Interviewer: The target is the flagellar assembly protein FliW from Peribacillus: MEIKTKYHDTMNIEKNRILNFEKGIPGLPEDKEYILLPLVEAGSYQVLQSISDKEIAFIVVSPFVLKPDYDITLDPKTLQQLDINSEEDVIVFSIITLREPFENSTMNLVAPVVINQKNRKAKQVVLQNTKYTIREPLNVPATEKG

The starting design is a 71-residue minibinder: GTIIKPNPDLSPFENARDIYRYLREKFGVKFPEEDEEDEEEVEALFEQAEDASPEEKEVIRERYQNYRSLR

In silico complex, binder last:
Amino acid sequence: MEIKTKYHDTMNIEKNRILNFEKGIPGLPEDKEYILLPLVEAGSYQVLQSISDKEIAFIVVSPFVLKPDYDITLDPKTLQQLDINSEEDVIVFSIITLREPFENSTMNLVAPVVINQKNRKAKQVVLQNTKYTIREPLNVPATEKG
Amino acid sequence: GTIIKPNPDLSPFENARDIYRYLREKFGVKFPEEDEEDEEEVEALFEQAEDASPEEKEVIRERYQNYRSLR
Repeated sequence: MEIKTKYHDTMNIEKNRILNFEKGIPGLPEDKEYILLPLVEAGSYQVLQSISDKEIAFIVVSPFVLKPDYDITLDPKTLQQLDINSEEDVIVFSIITLREPFENSTMNLVAPVVINQKNRKAKQVVLQNTKYTIREPLNVPATEKG
Repeated sequence: GTIIKPNPDLSPFENARDIYRYLREKFGVKFPEEDEEDEEEVEALFEQAEDASPEEKEVIRERYQNYRSLR
């Protein structure tokens, strides 16, 4: 099918790549279908692109490449909503906010995008009682060990 | 699909800097120094999330910044 995108022009996608956000994303309940588009070849950065609105596009990153000790626990309601039965089927991304100067850019570690790659169900999950922040610095110092 | 060719000598953070430069140069995106809120736009987002918890409202504000920074 053909879609309009913010950064990848008009492109053809296969429907089996579409991610289903049953209730949308917080603040965007009407946009329920997204696709991940590579931003850097074989890289951890991608664009979460709305299928229906080319202007709705988020830059996302695998948080584990920037913060290797990032650790989340999904509650049973989320596991049920996404039909998650095994941890190996779970993919996690964080939405990033680019700022001026670039060094002030942040990633949202409180509300990761969680994807079940087996059934393509997805949700932006707002974690409860987490030690992380919504505006976690993108430039994490290499001081953490384990 | 790929927009940016990787440089294998770059860290993940440095790769984000290349993305930042690419978006600014190719699409003319302006990135804010601080969170900038238009109360009218933010209130419209909250109306779409009728029973949002304080944490959910903060996520909605963050998305407003993301949406705005990529325009």

Where do they meet?

Designer: All structures and binding effects here are computed, not measured. The binder's opening loop pairs backbones with target L39 and E41. Helix 1 lies along target Y7, Y45 and F102, the next loop reaches target R99, E100 and R135, and helix 3 covers the area around target P26 and F58.

Interviewer: Would R17→L + F27→W + F31→I make a stronger or weaker binder?

Designer: Weaker, by prediction, so the start remains our reference, the best design so far. Originally, binder R17 forms a salt bridge with target E103, binder F27 meets target Y7, and binder F31 rests against target L98 and R99. The variant cannot be placed reliably, leaving the cause unclear.

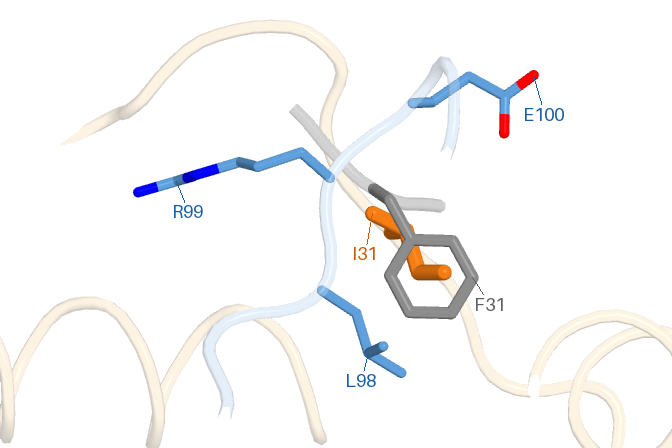
Binder F31→I beside target L98, R99 and E100, with the old side chain gray, the new one orange and target residues blue. Only one of the repeated predictions is pictured each time, with dashes for its possible hydrogen bonds; the text goes by what most predictions agree on, which may be fewer bonds.

Interviewer: How would a binder carrying E62→L + L70→I fare?

Designer: Likely on par with the reference, which stays. Binder position 62 trades a hydrogen bond to target N108 for contact with target P26, A111 and Q124, while binder I70 reaches target K6 and F58. Binder D35 loses its salt bridges, so gains and losses may cancel.

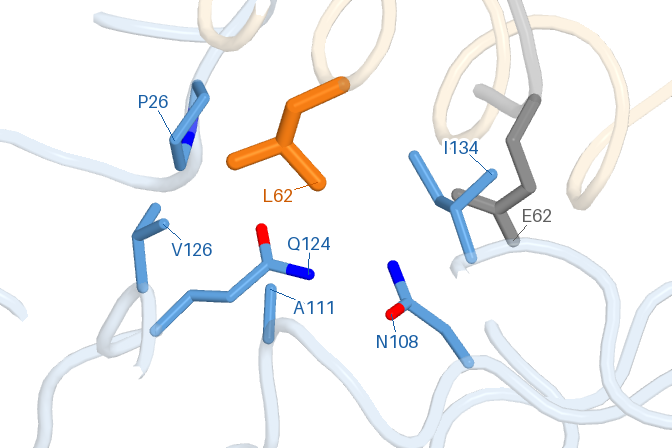
Binder E62→L near target P26, N108, A111 and I134, with the old binder laid onto the new pose.

Interviewer: Would T2→S + F13→Y mature affinity?

Designer: Yes, predicted affinity rises, and this becomes the reference. Where threonine only grazed target P38, binder S2 meets target P38, V40 and E41, hydrogen-bonding to the last one's backbone. Binder Y13 keeps the phenylalanine's partners. A better-seated loop may explain the gain, but neither change is tested alone.

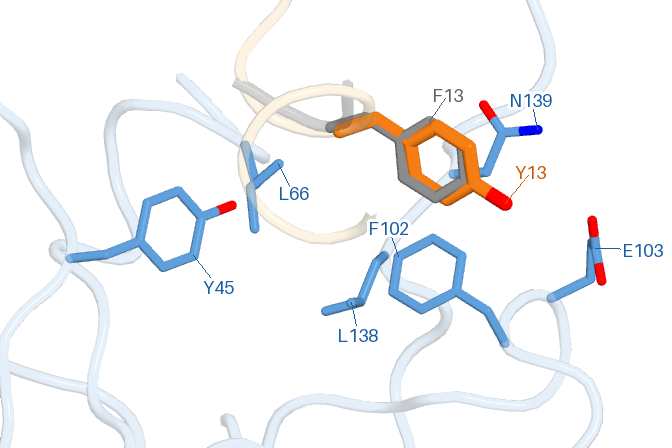
Binder F13→Y near target F102, L138 and N139.

Interviewer: What is the effect of P12→L + E58→R?

Designer: Negative, as modelled, so both are dropped. Binder P12 sits against target V65 and L66, while binder E58 only skims target I134. Proline's rigid ring may help position helix 1, but the variant has no dependable pose to confirm that.

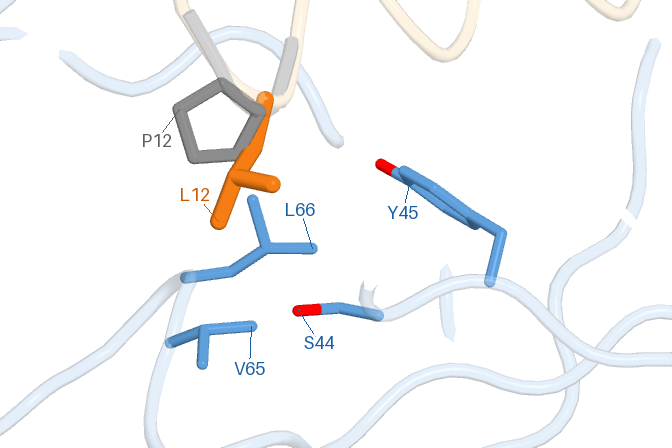
Binder P12→L near target Y45, V65 and L66.

Interviewer: Could you say whether R63→N is favourable for binding?

Designer: Yes, strongly favourable in the prediction, and it is carried forward. Asparagine keeps the arginine's hydrogen bonds to target Q124 and the target P26 backbone, plus its contact with target F58. The shorter, neutral side chain may satisfy these partners without confining a long, charged one. Elsewhere, binder Y20 gains target L98, and binder D35 loses its salt bridges.

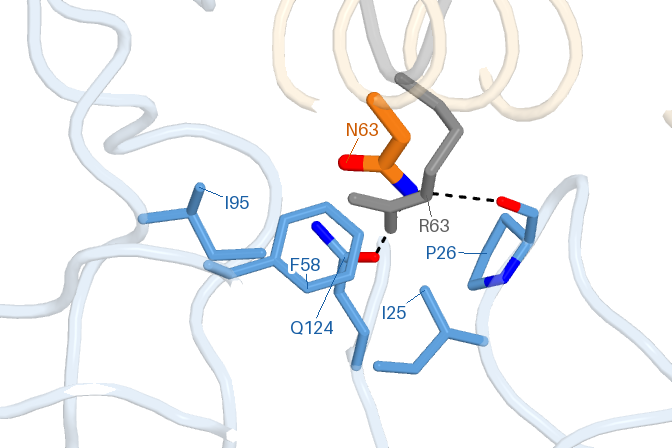
Binder R63→N among target I25, P26, F58 and Q124.

Interviewer: With L23→V + E34→D, is the binder stronger or weaker?

Designer: It is predicted to be weaker, and neither is kept. Binder L23 reaches target Y7 and I59, whereas valine only brushes the latter. Binder position 34 also loses its backbone hydrogen bond to target R135. Either loss could matter.

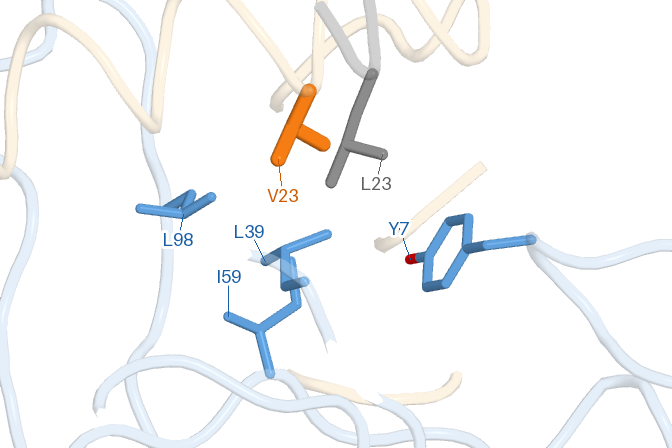
Binder L23→V near target Y7, L39 and I59.

Interviewer: How would Y13→Q + E55→Y + Y67→Q compare?

Designer: Likely worse than the reference, which stands. Binder position 13 leaves target F102, L138 and N139 for target L66 and V140. Binder position 67 exchanges target L28 for a hydrogen bond to the target A57 backbone, and binder position 55 stays peripheral. Removing aromatic rings plausibly costs more than the new bond repays.

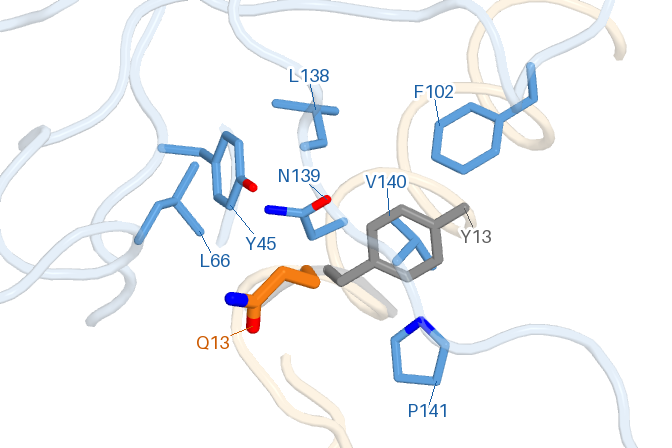
Binder Y13→Q near target L66, F102, L138 and V140.

Interviewer: Is Y20→F an affinity-maturing change?

Designer: No, computed affinity stays flat, and tyrosine remains. The hydrogen bond to target E100 disappears with the hydroxyl, but the ring still lies against target F102. That suggests the ring matters more than this bond.

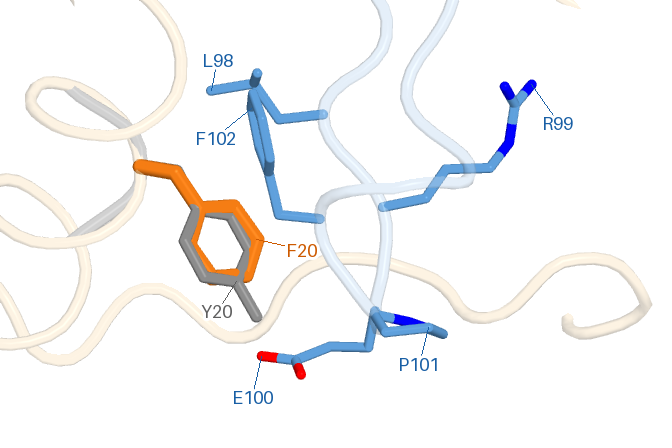
Binder Y20→F near target R99, E100 and F102.

Interviewer: What is the effect of L23→A + E33→S + L70→Q?

Designer: Negative, by prediction, so the variant is set aside. Binder A23 loses the leucine's hold on target Y7 and I59, and binder S33 finds no lasting partner. Binder Q70 adds hydrogen bonds with target K6 and Y7. Both variants that shorten binder L23 fare worse, hinting that its reach matters, though neither isolates it.

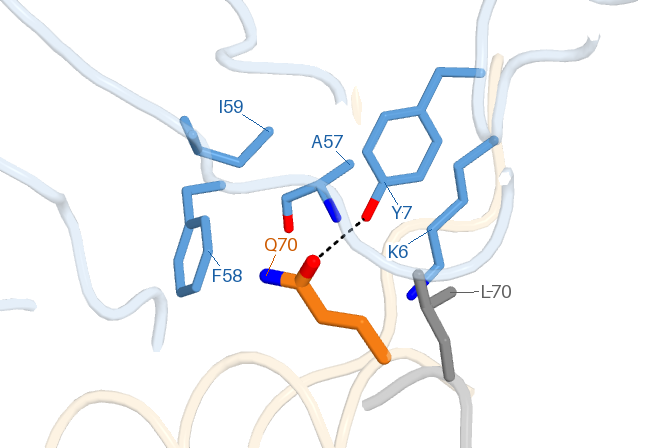
Binder L70→Q near target K6 and Y7, with the old binder laid onto the new pose.

Interviewer: Is N15→E + A16→L + L70→Q favourable?

Designer: Yes, the prediction is favourable, and all three enter the reference. Binder L16 keeps the alanine's contacts with target Y45 and F102 and extends to target I96 and L98. Binder E15 spreads across target V40, G43, S44 and Y45, hydrogen-bonding to the serine's backbone, while the backbone of binder Q70 bonds to target K6. Filling a hydrophobic hollow probably helps, but the gain belongs to the set.

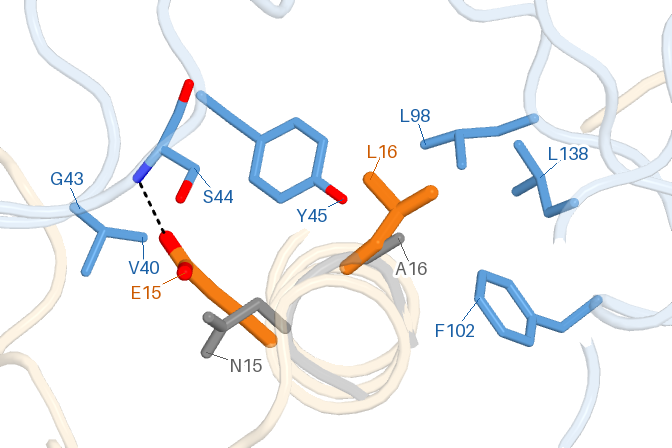
Binder N15→E + A16→L among target V40, S44, Y45, L98 and F102.

Interviewer: Would I4→L + Y20→F + E47→K bind more strongly or more weakly?

Designer: Neither; predicted binding is comparable, so the reference holds. Binder L4 keeps backbone pairing with target L39 but loses it with target E41. Binder F20 gives up the tyrosine's hydrogen bonds while staying against target L98 and F102. Binder position 47 has no steady contact either way.

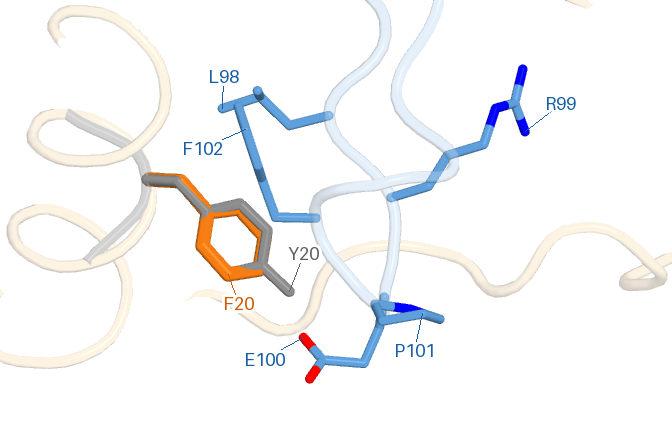
Binder Y20→F beside target L98, E100 and F102.

Interviewer: Were the binder to carry I3→L + E34→K, how would it fare?

Designer: Likely level with the reference, so neither is adopted. Binder L3 retains target H8 and L39 as neighbours but loses target Y7 and a backbone hydrogen bond. Binder K34 adds contact with target N104 and still bonds to target R135. That bond uses the binder's backbone, which may be why reversing the charge is tolerated.

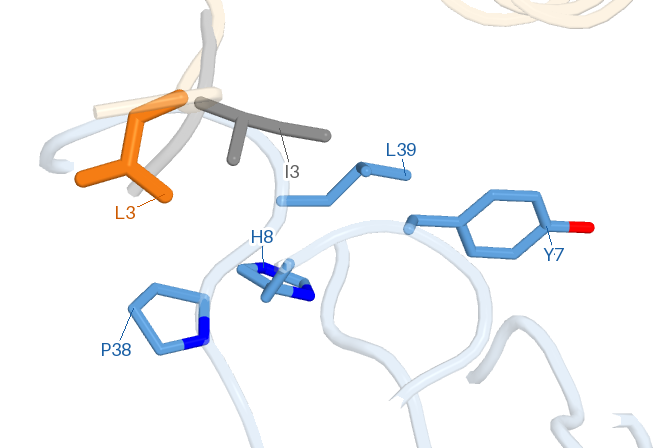
Binder I3→L near target Y7, H8 and L39.

Interviewer: Would L45→Y + E56→W + Y67→F mature affinity?

Designer: No, it erodes predicted affinity and is dropped. Binder Y45 gains a hydrogen bond to the target G27 backbone, binder W56 settles against target P26 and V126, and binder F67 adds target I56 to its partners. These added contacts do not explain the decline.

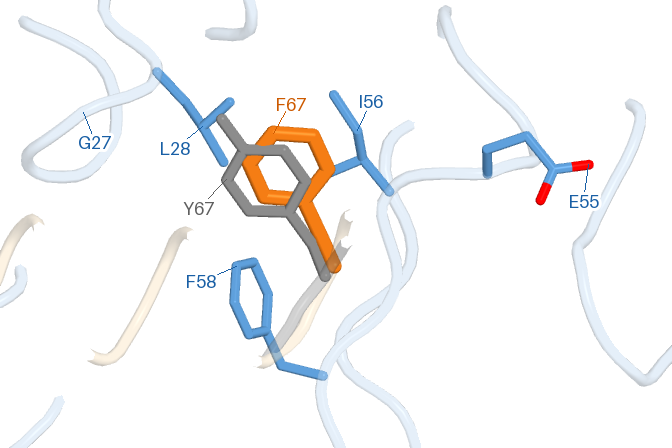
Binder Y67→F near target L28, I56 and F58.

Interviewer: In brief, what does Y13→K + I60→F + N63→H do to binding?

Designer: The computed effect is strongly negative, so the reference is unchanged. Binder K13 hydrogen-bonds to the backbone of target L138 and N139 but loses target F102. Binder F60 keeps the isoleucine's partners. Binder H63 preserves the asparagine's hydrogen bonds and also meets target I25 and I95. The lost aromatic contact or crowding around target P26 could be responsible.

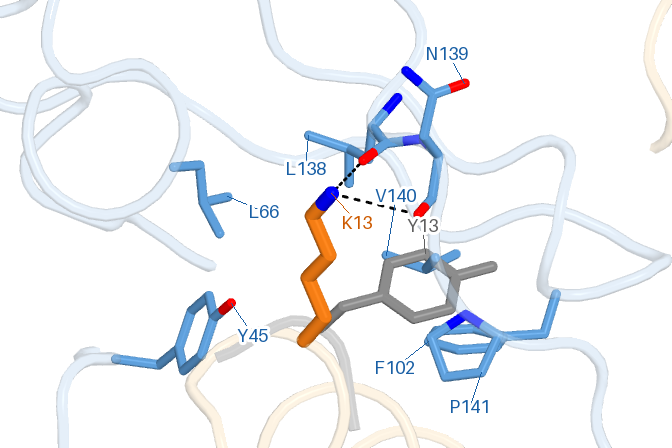
Binder Y13→K near target F102, L138, N139 and V140.

Interviewer: Is S69→A a favourable change?

Designer: It is predicted to be neutral, and serine stays. Neither side chain engages the target consistently, so the hydroxyl probably contributes little.

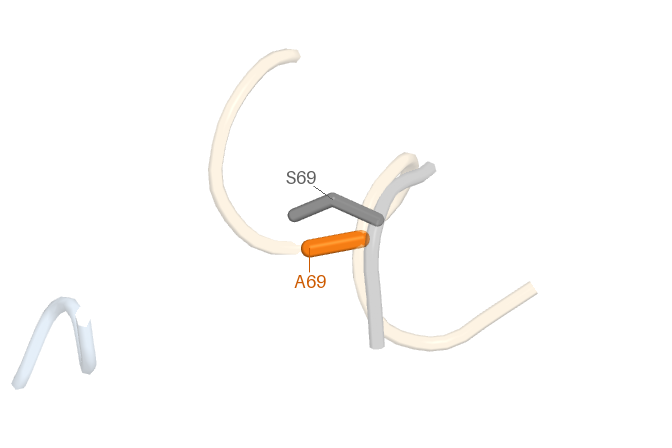
Binder S69→A, with no target residue close enough to be drawn.

Interviewer: Would L16→N give a stronger or weaker binder?

Designer: Far weaker, as modelled, so leucine stays. Asparagine hydrogen-bonds to target Y45 and touches target L138 but loses target I96 and L98. Binder S2 loses contacts too. The two side chains are similar in size, so the likely problem is burying a polar amide in a hydrophobic hollow, where shedding its water is poorly repaid.

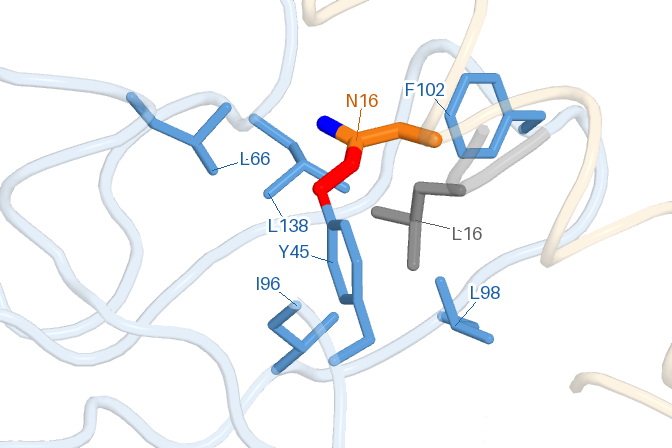
Binder L16→N among target Y45, I96, L98 and F102.

Interviewer: How would Y20→F alone fare against the current reference?

Designer: Likely on par, so tyrosine is retained. Hydrogen bonds to target E100 and the target R99 backbone vanish, while the ring stays against target L98 and F102. Again the hydroxyl appears dispensable.

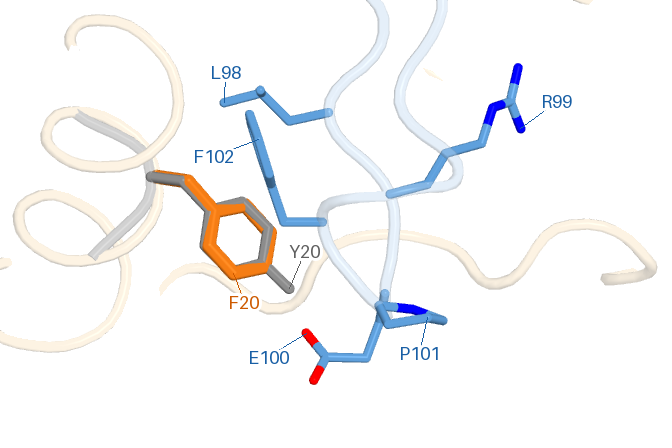
Binder Y20→F near target L98, R99, E100 and F102.

Interviewer: Which design is best overall?

Designer: The one carrying T2→S + F13→Y + N15→E + A16→L + R63→N + L70→Q. It has a confidently modelled interface and is predicted to bind far better than the start: GSIIKPNPDLSPYEELRDIYRYLREKFGVKFPEEDEEDEEEVEALFEQAEDASPEEKEVIRENYQNYRSQR

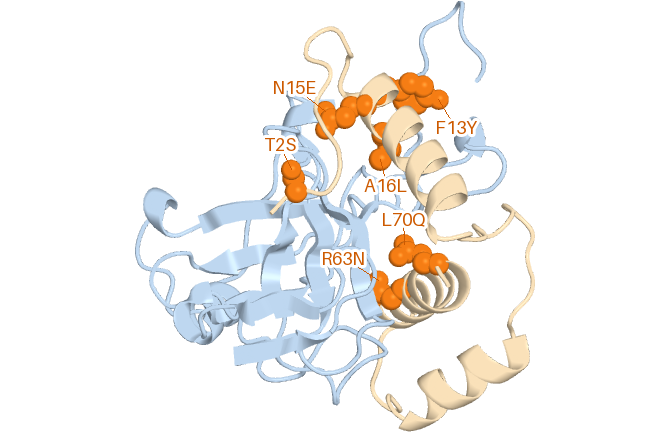
The final complex, with the target pale blue, the binder pale orange and side chains that differ from the start as orange spheres.

Interviewer: What does this target want from a binder?

Designer: The predictions favour a hydrophobic face on helix 1, above all leucine at binder position 16, against target Y45, I96, L98 and F102. On helix 3 they favour compact, neutral asparagine over arginine at binder position 63, bonding to target P26 and Q124. Single changes support both choices.

Combined changes suggest keeping an aromatic ring at binder position 13, leucine at 23 and possibly proline at 12, with the opening loop paired along target L39 and E41. Binder S2, E15 and Q70 belong to improved variants, without individual proof. Binder position 20 accepts either tyrosine or phenylalanine.

The predictions argue against a polar residue at binder position 16 and, less certainly, against shortening binder L23 or adding bulk around target P26 and G27. Extra contacts alone do not ensure better predicted binding; side chains that match their surroundings in size and polarity appear to matter more.